# Reading a minibinder's interface with a BppU N-terminal domain-containing protein

The starting design is a 69-residue minibinder with three helices and one strand, which pairs with a strand of its target, a BppU N-terminal domain-containing protein. Every structure and effect described here is computed, not measured.

Target sequence: MSYSVSGTMITLTRGDTFSALITITDLNDNQYIPMNGDRIRFAMKNDYNDETPLLIKEIPIDTMILTLNPEDTKHLPFGKYVYDIELTKATGEVDTFITKAILKLTEEVH

Starting design: DKVKELFAKFQDPEFREKNKKAMEKKGLGSLPYPPSIEAVPSDPEAAEEAAYENLKKNYENVLKLIENN

The two are predicted to dock like this:
Amino acid sequence: MSYSVSGTMITLTRGDTFSALITITDLNDNQYIPMNGDRIRFAMKNDYNDETPLLIKEIPIDTMILTLNPEDTKHLPFGKYVYDIELTKATGEVDTFITKAILKLTEEVH
Amino acid sequence: DKVKELFAKFQDPEFREKNKKAMEKKGLGSLPYPPSIEAVPSDPEAAEEAAYENLKKNYENVLKLIENN
């Protein structure tokens, strides 16, 4: 597999398709399951001080699958990026439940 | 599709209220918990199956919680 996840650290070969299941869990492995109207957003930057993300992906609330496609990364330099994932509830409440996480883009041997 | 059908069951207000009350009764859902990221196969059908299994597990857990209260 050309990608791996360790905790919140994502390692991905640049230009490959990446898929991961995202969950928000309580102490008993009960997950918060989104309601209609909730939105979940992945945003990636070069550095946490940057104001403008390089990449934004909406995560479908029914599957909770984050997908990165080849075109999302194939033109980016190799190295470390910072990402967050944010839940905006239909009520307006916002929770960045993954923050300052690392995504490492690696070079394919070919 | 089976993911959308199961997800729709979670949207039922009566179901969500029963779950909320059952969780409150046991003190669940009031504590922060770390999120998780699980790499899944990039094949769309396999990824959807992983999503379905996760929802199914959650639905079964909620039913157990409601039944036991």

The binder's strand runs along target Leu21 to Thr25 and sets its own Pro35 and Ile37 against a largely hydrophobic surface. The helices gather around target Gln31, Ile33 and Asp62.

## 1. I37G and N54S

Binder Ile37 rests against target Val5, Thr8, Ile22, Tyr83 and Ile98. In helix 3, binder Asn54 touches target Leu21 and hydrogen-bonds to target Gln31. How does this candidate compare with the starting design?

Prediction: It binds far worse, and the start remains the running best. Gly37 makes a backbone hydrogen bond to target Gly7 but has no side chain to pack, while Ser54 hardly reaches its neighbors. Either loss could be responsible.

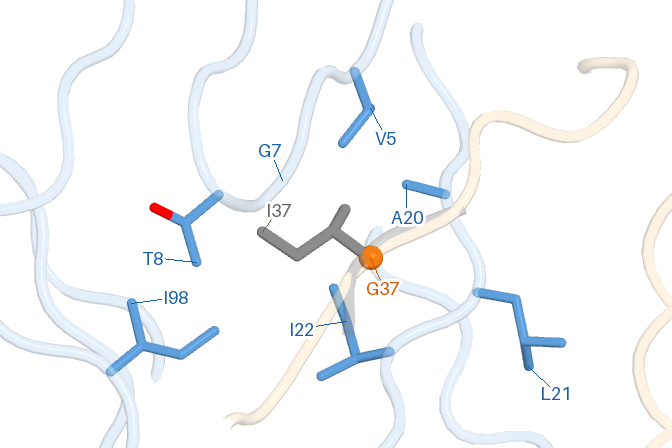
I37G near target Val5, Gly7, Ile22 and Ile98, with the old side chain gray, the new residue orange and target residues blue. Dashes in these pictures mark polar contacts in a single prediction; the text goes by what most predictions agree on, which may be fewer bonds.

## 2. Y33L and N58A

Binder Tyr33, in the loop before the strand, lies against target Asp26 and Leu27. In helix 3, binder Asn58 hydrogen-bonds to target Gln31 and touches target Ile33. Should you expect these substitutions to boost binding?

Prediction: Yes, a boost is likely, and this becomes the running best. Binder Leu33 settles against target Ile24, plausibly a better hydrophobic match. Ala58 keeps both neighbors without the hydrogen bond, which therefore seems dispensable.

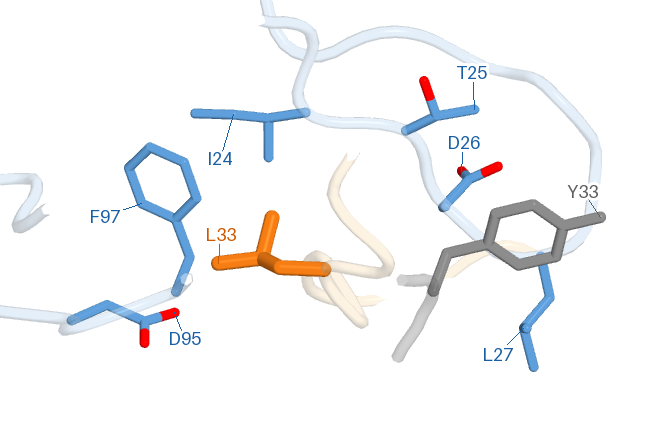
Y33L beside target Ile24, Asp26, Leu27 and Phe97.

## 3. R16L and N54T

Binder Arg16, in helix 2, hydrogen-bonds to the backbone of target Ile33 and touches target Met35. Binder Asn54 bonds to target Gln31. Should this candidate bind worse than the running best?

Prediction: Yes, worse, so it is set aside. Leu16 only grazes target Met35, and Thr54 retains just the contact with target Leu21. The lost hydrogen bonds are the likely cost.

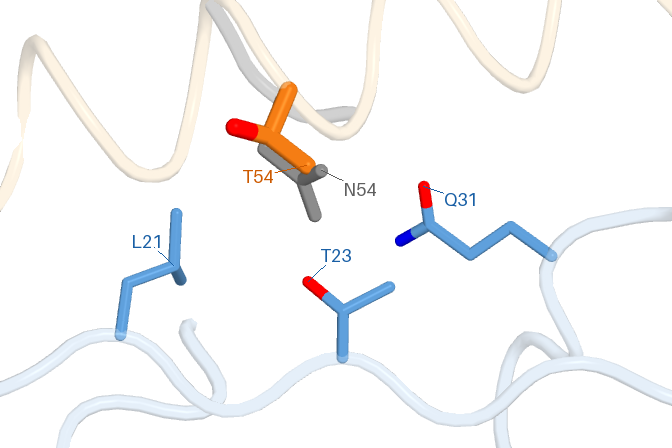
N54T beside target Leu21, Thr23 and Gln31.

## 4. P34S and E38I

In the binder's strand, Pro34 pairs its backbone with target Thr25 and touches target Asp26, while Glu38 pairs with target Leu21. Could these substitutions cost the binder some grip?

Prediction: No, the modelled grip tightens, and both carry forward. The pairing survives, Ser34 adds a side-chain hydrogen bond to the backbone of target Thr25, and Ile38 leans on target Leu21. Binder Leu31 also meets target Asp26. Any of these additions may help.

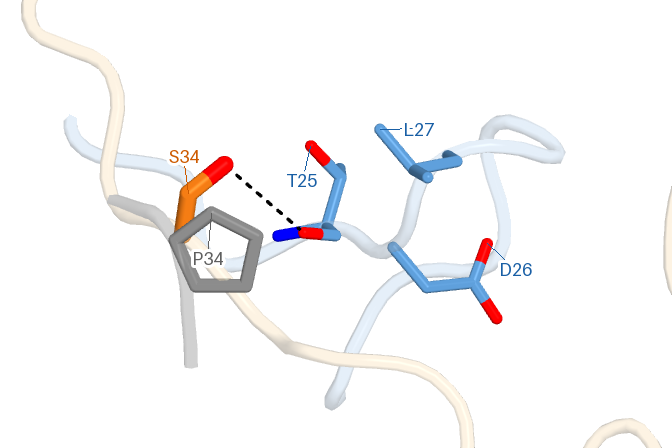
P34S beside target Thr25, Asp26 and Leu27.

## 5. K4Q, F10Y and L28K

In helix 1, binder Lys4 grazes target Asp62 and binder Phe10 contacts target Ile33. The binder's loop residue Leu28 skims target Asp26, Asn28 and Asn30. If this candidate were made, would it lose grip?

Prediction: Yes, its grip should loosen, and it is dropped. Gln4 and Tyr10 keep similar contacts, and Lys28 reaches target Asn28. Binder Ile38 stops packing against target Leu21, but the contacts offer no clear explanation.

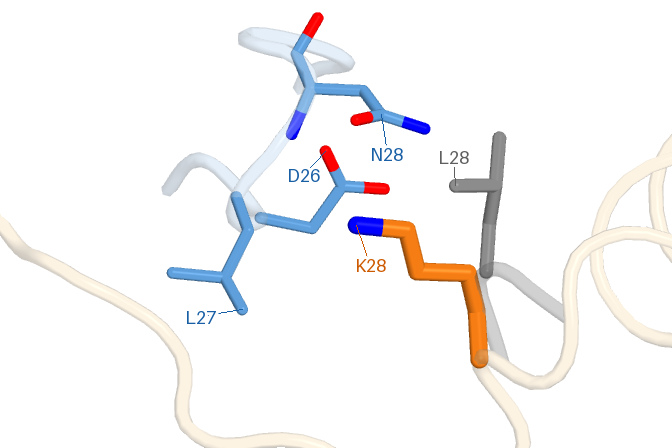
L28K near target Asp26, Leu27 and Asn28, with the old binder laid onto the new pose.

## 6. I38R and P41G

Binder Ile38 lies against target Leu21, and binder Pro41, just past the strand, brushes target Met1, Tyr3 and Ser19. How would these substitutions change engagement?

Prediction: Engagement weakens, and neither is kept. Arg38 holds the backbone pairing but loses the packing. Gly41 bonds to target Tyr3 and Ser19, while binder Val40 and Ser42 lose their bonds to that tyrosine, and binder Arg16 its bond to target Ile33. Glycine's flexibility may let the loop rearrange unfavorably.

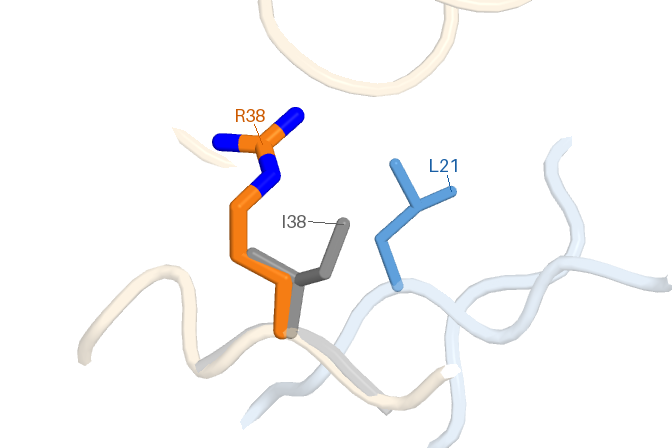
I38R beside target Leu21.

## 7. P35Y, N54T and A58S

Binder Pro35 sits on target Phe97 and Ile98. Binder Asn54 bonds to target Gln31, and binder Ala58 touches target Gln31 and Ile33. How does this candidate compare with the running best?

Prediction: It binds far worse and is discarded. Tyr35 adds contact with target Thr8, and Ser58 bonds to target Gln31 while Thr54 cannot. Tyrosine may be too bulky or polar here, or the new bond may be a poor replacement for the old.

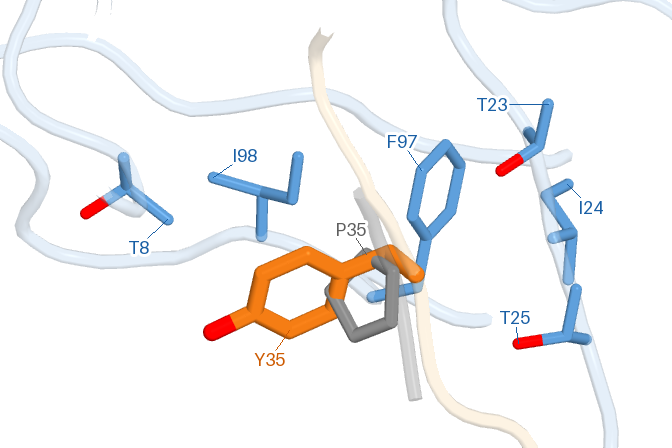
P35Y near target Thr8, Phe97 and Ile98.

## 8. V40Y and A51L

The binder's loop residue Val40 contacts target Ser19 and Ala20, with backbone bonds to target Tyr3 and Ser19. In helix 3, binder Ala51 faces target Thr63 and Ile65. Should you expect a boost?

Prediction: No, expect a steep decline, so the running best stands. The candidate cannot be placed reliably on the target, leaving its contacts unknown. Crowding by the larger side chains is one possibility.

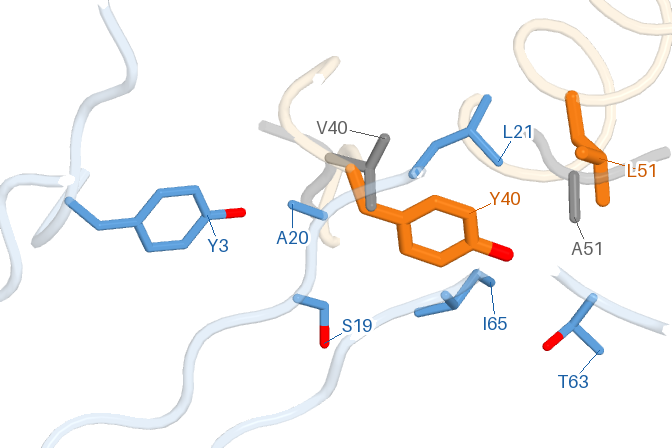
V40Y and A51L with target Tyr3, Ser19, Ala20, Thr63 and Ile65.

## 9. L28T and I37T

Binder Leu28 skims the loop around target Asn28, and binder Ile37 nestles among target Val5, Thr8, Ile22 and Ile98. Should this candidate bind worse than the running best?

Prediction: Yes, far worse, and it is not kept. Thr28 contacts target Asn28, while Thr37 retains only target Val5 and Ile22. As with glycine, a smaller, less hydrophobic residue at binder position 37 probably leaves this patch underfilled.

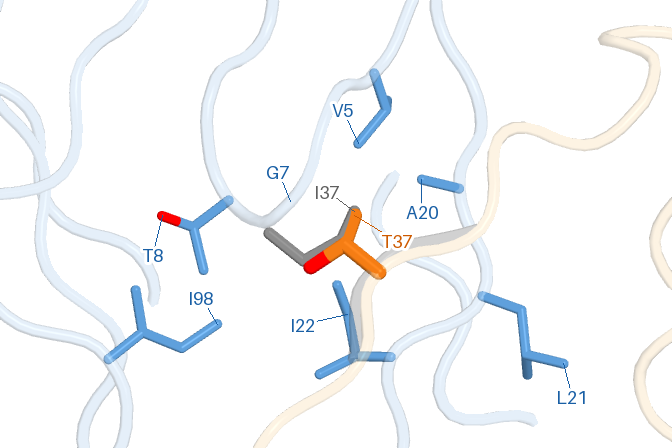
I37T among target Val5, Thr8, Ile22 and Ile98.

## 10. F10L, S34Y and P35I

Binder Phe10 touches target Ile33, binder Ser34 bonds to target Thr25, and binder Pro35 contacts target Phe97 and Ile98. Could these substitutions cost some grip?

Prediction: No, the computed grip stays about the same, and the running best is unchanged. Leu10 keeps its partner, Tyr34 reaches target Leu27, and Ile35 adds target Ile22 and Ile85. Packing lost at binder Phe7, Ile37 and Ile38 may offset these gains.

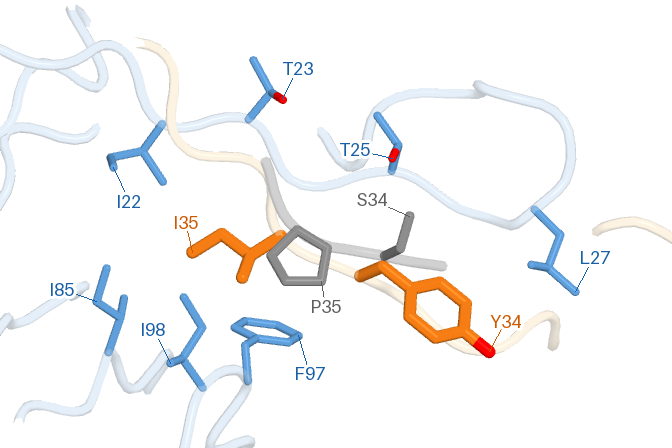
P35I and S34Y near target Ile22, Leu27, Ile85 and Phe97.

## 11. F7L and V40A

Binder Phe7, in helix 1, lies among target Ile33, Pro34, Ile61 and Asp62. Binder Val40 covers target Ser19 and Ala20. If made, would this candidate lose grip?

Prediction: Yes, its grip should loosen sharply, and it is dropped. No dependable bound arrangement emerges. Both substitutions remove hydrophobic bulk, a plausible cause, but their effects cannot be separated.

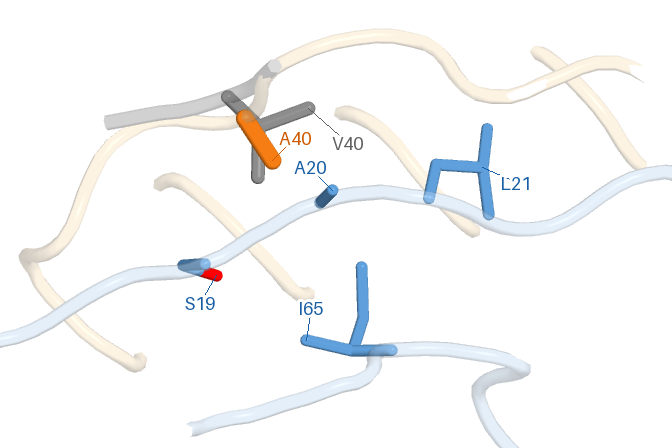
V40A near target Ser19, Ala20, Leu21 and Ile65.

## 12. L33P and A50L

Binder Leu33 rests on target Ile24 and Asp26, while binder Ala50, in helix 3, scarcely reaches target Leu21. How would these substitutions change engagement?

Prediction: Engagement weakens, so neither carries forward. Binder Pro33 only brushes target Ile24, Thr25 and Asp95, and Leu50 gains no firm contact. Lost leucine packing and proline's constrained backbone are plausible causes.

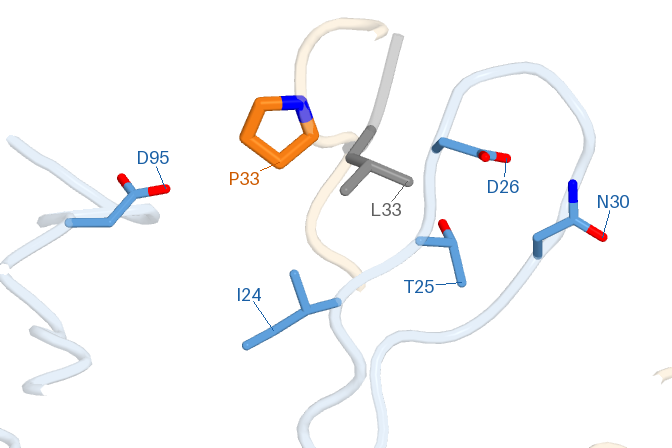
L33P near target Ile24, Thr25, Asp26 and Asp95.

## 13. L28N, S34Y and P35L

Binder Leu28 sits loosely by target Asn28, binder Ser34 bonds to target Thr25, and binder Pro35 touches target Phe97 and Ile98. How does this candidate compare with the running best?

Prediction: It binds better and becomes the running best. Binder Asn28 hydrogen-bonds to target Asn28, Tyr34 meets target Leu27, and Leu35 spans target Ile22, Ile24, Ile85, Phe97 and Ile98. Candidate 10 also carried Tyr34, so the difference may lie in leucine's fit, the new bond or the retained binder Phe10.

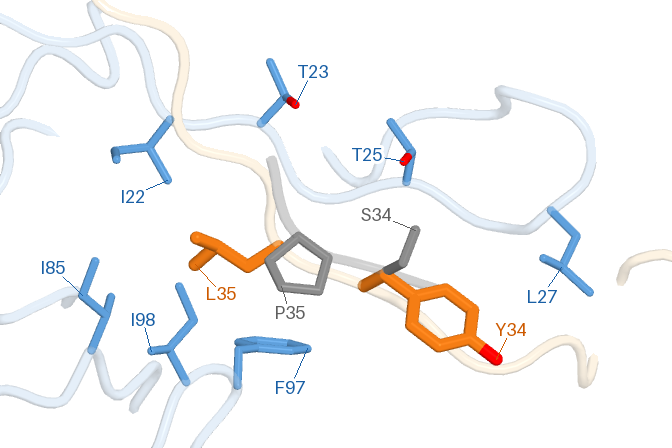
P35L and S34Y near target Ile22, Leu27, Ile85 and Phe97.

## 14. N19Y and Y34S

Binder Asn19, in helix 2, has no consistent target contact, and binder Tyr34 leans on target Leu27. Should you expect a boost?

Prediction: No, expect a decline, and neither is kept. Tyr19 bonds to the backbone of target Gln31. Ser34 preserves strand pairing but gives up target Leu27, which binder Pro32 now touches. Either losing one ring or accommodating the other could be the cost.

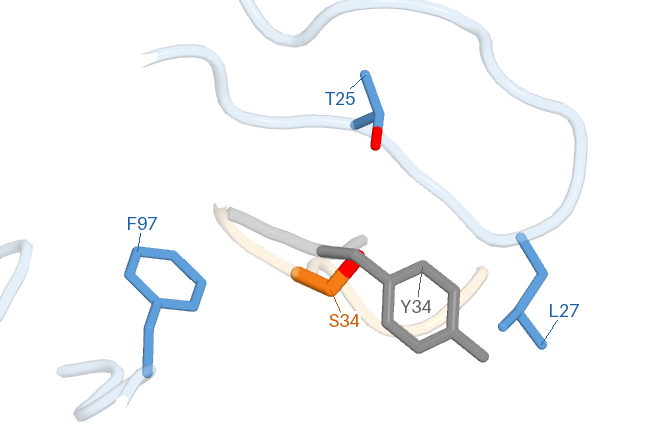
Y34S beside target Thr25, Leu27 and Phe97.

## 15. L31I and N54F

The binder's loop residue Leu31 touches target Asp26. Binder Asn54 contacts target Leu21 and bonds to target Gln31. Should this candidate bind worse than the running best?

Prediction: Yes, far worse, so it is set aside. Ile31 adds target Leu27, and Phe54 lies against target Leu21, Thr23 and Gln31 without a hydrogen bond. Serine and threonine also lose that bond, suggesting it matters, although no candidate changes binder Asn54 alone.

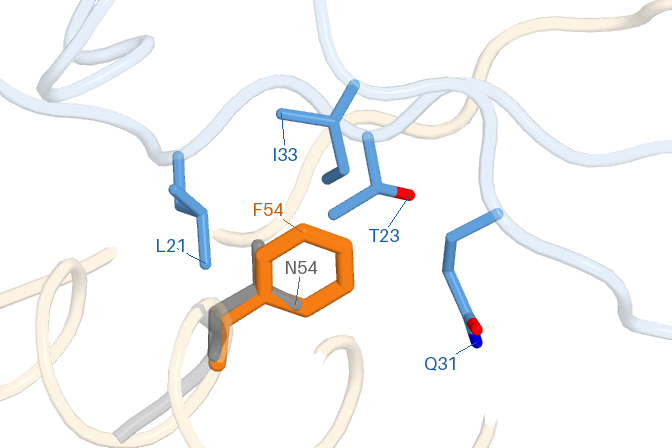
N54F among target Leu21, Thr23, Gln31 and Ile33.

## 16. Y34S, I38R and N61R

Binder Tyr34 touches target Leu27, binder Ile38 now holds target Leu21 only through its backbone, and binder Asn61, in helix 3, bonds to target Asn30. Could these substitutions cost some grip?

Prediction: No, the expected grip stays much as before, and the running best stands. Ser34 and Arg38 maintain strand pairing. Arg61 keeps the bond to target Asn30, touches target Asp29 and bonds to the backbone of target Asn28, perhaps compensating for the lost tyrosine packing.

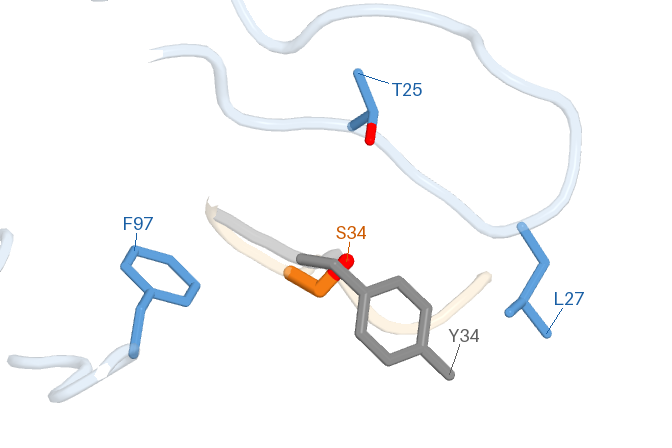
Y34S with target Thr25, Leu27 and Phe97.

## 17. F7V, Y34N and I38K

Binder Phe7 contacts target Ile33, Pro34, Ile61 and Asp62. Binder Tyr34 and Ile38 pair with the target's strand, the tyrosine also touching target Leu27. If made, would this candidate lose grip?

Prediction: Yes, its grip should loosen greatly, and it is discarded. Asn34 and Lys38 keep only the pairing, Val7 reaches just target Asp62, and binder Lys4 loses its salt bridge to that aspartate. Together with candidate 11, this suggests that the ring of binder Phe7 is an anchor.

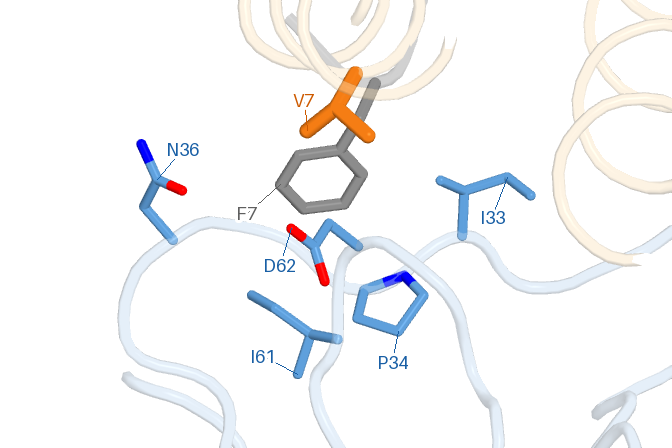
F7V near target Ile33, Pro34, Ile61 and Asp62.

## The overall best design

Candidate 13 is the overall best and is predicted to bind far better than the start. It carries L28N, Y33L, P34Y (by way of serine), P35L, E38I and N58A.

Final design: DKVKELFAKFQDPEFREKNKKAMEKKGNGSLPLYLSIIAVPSDPEAAEEAAYENLKKAYENVLKLIENN

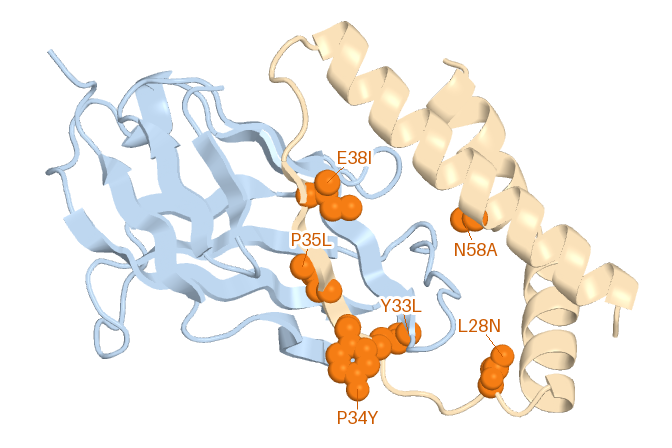
The final complex, with the target pale blue, the binder pale orange and side chains that differ from the start as orange spheres.

## What this target wants from a binder

Every candidate combines substitutions, so preferences at single positions are inferences. The predictions favor a binder strand paired with target Leu21, Thr23 and Thr25, with aliphatic side chains facing the hydrophobic surface around target Val5, Ile22, Ile24, Phe97 and Ile98. Binder Leu33, Leu35 and Ile37 fill that role. Binder positions 34 and 38 keep their backbone pairing with varied side chains and appear more tolerant.

Beyond the strand, the predictions favor a binder with an aromatic Phe7, compact Val40 and Ala51, and hydrogen-bonding Arg16, Asn28 and Asn54. Alanine suffices at binder position 58.

They disfavor shrinking binder Phe7 or Ile37, replacing Asn54 or resizing Val40. With less evidence, they also argue against proline at binder position 33, tyrosine at 35, glycine at 41 and leucine at 51.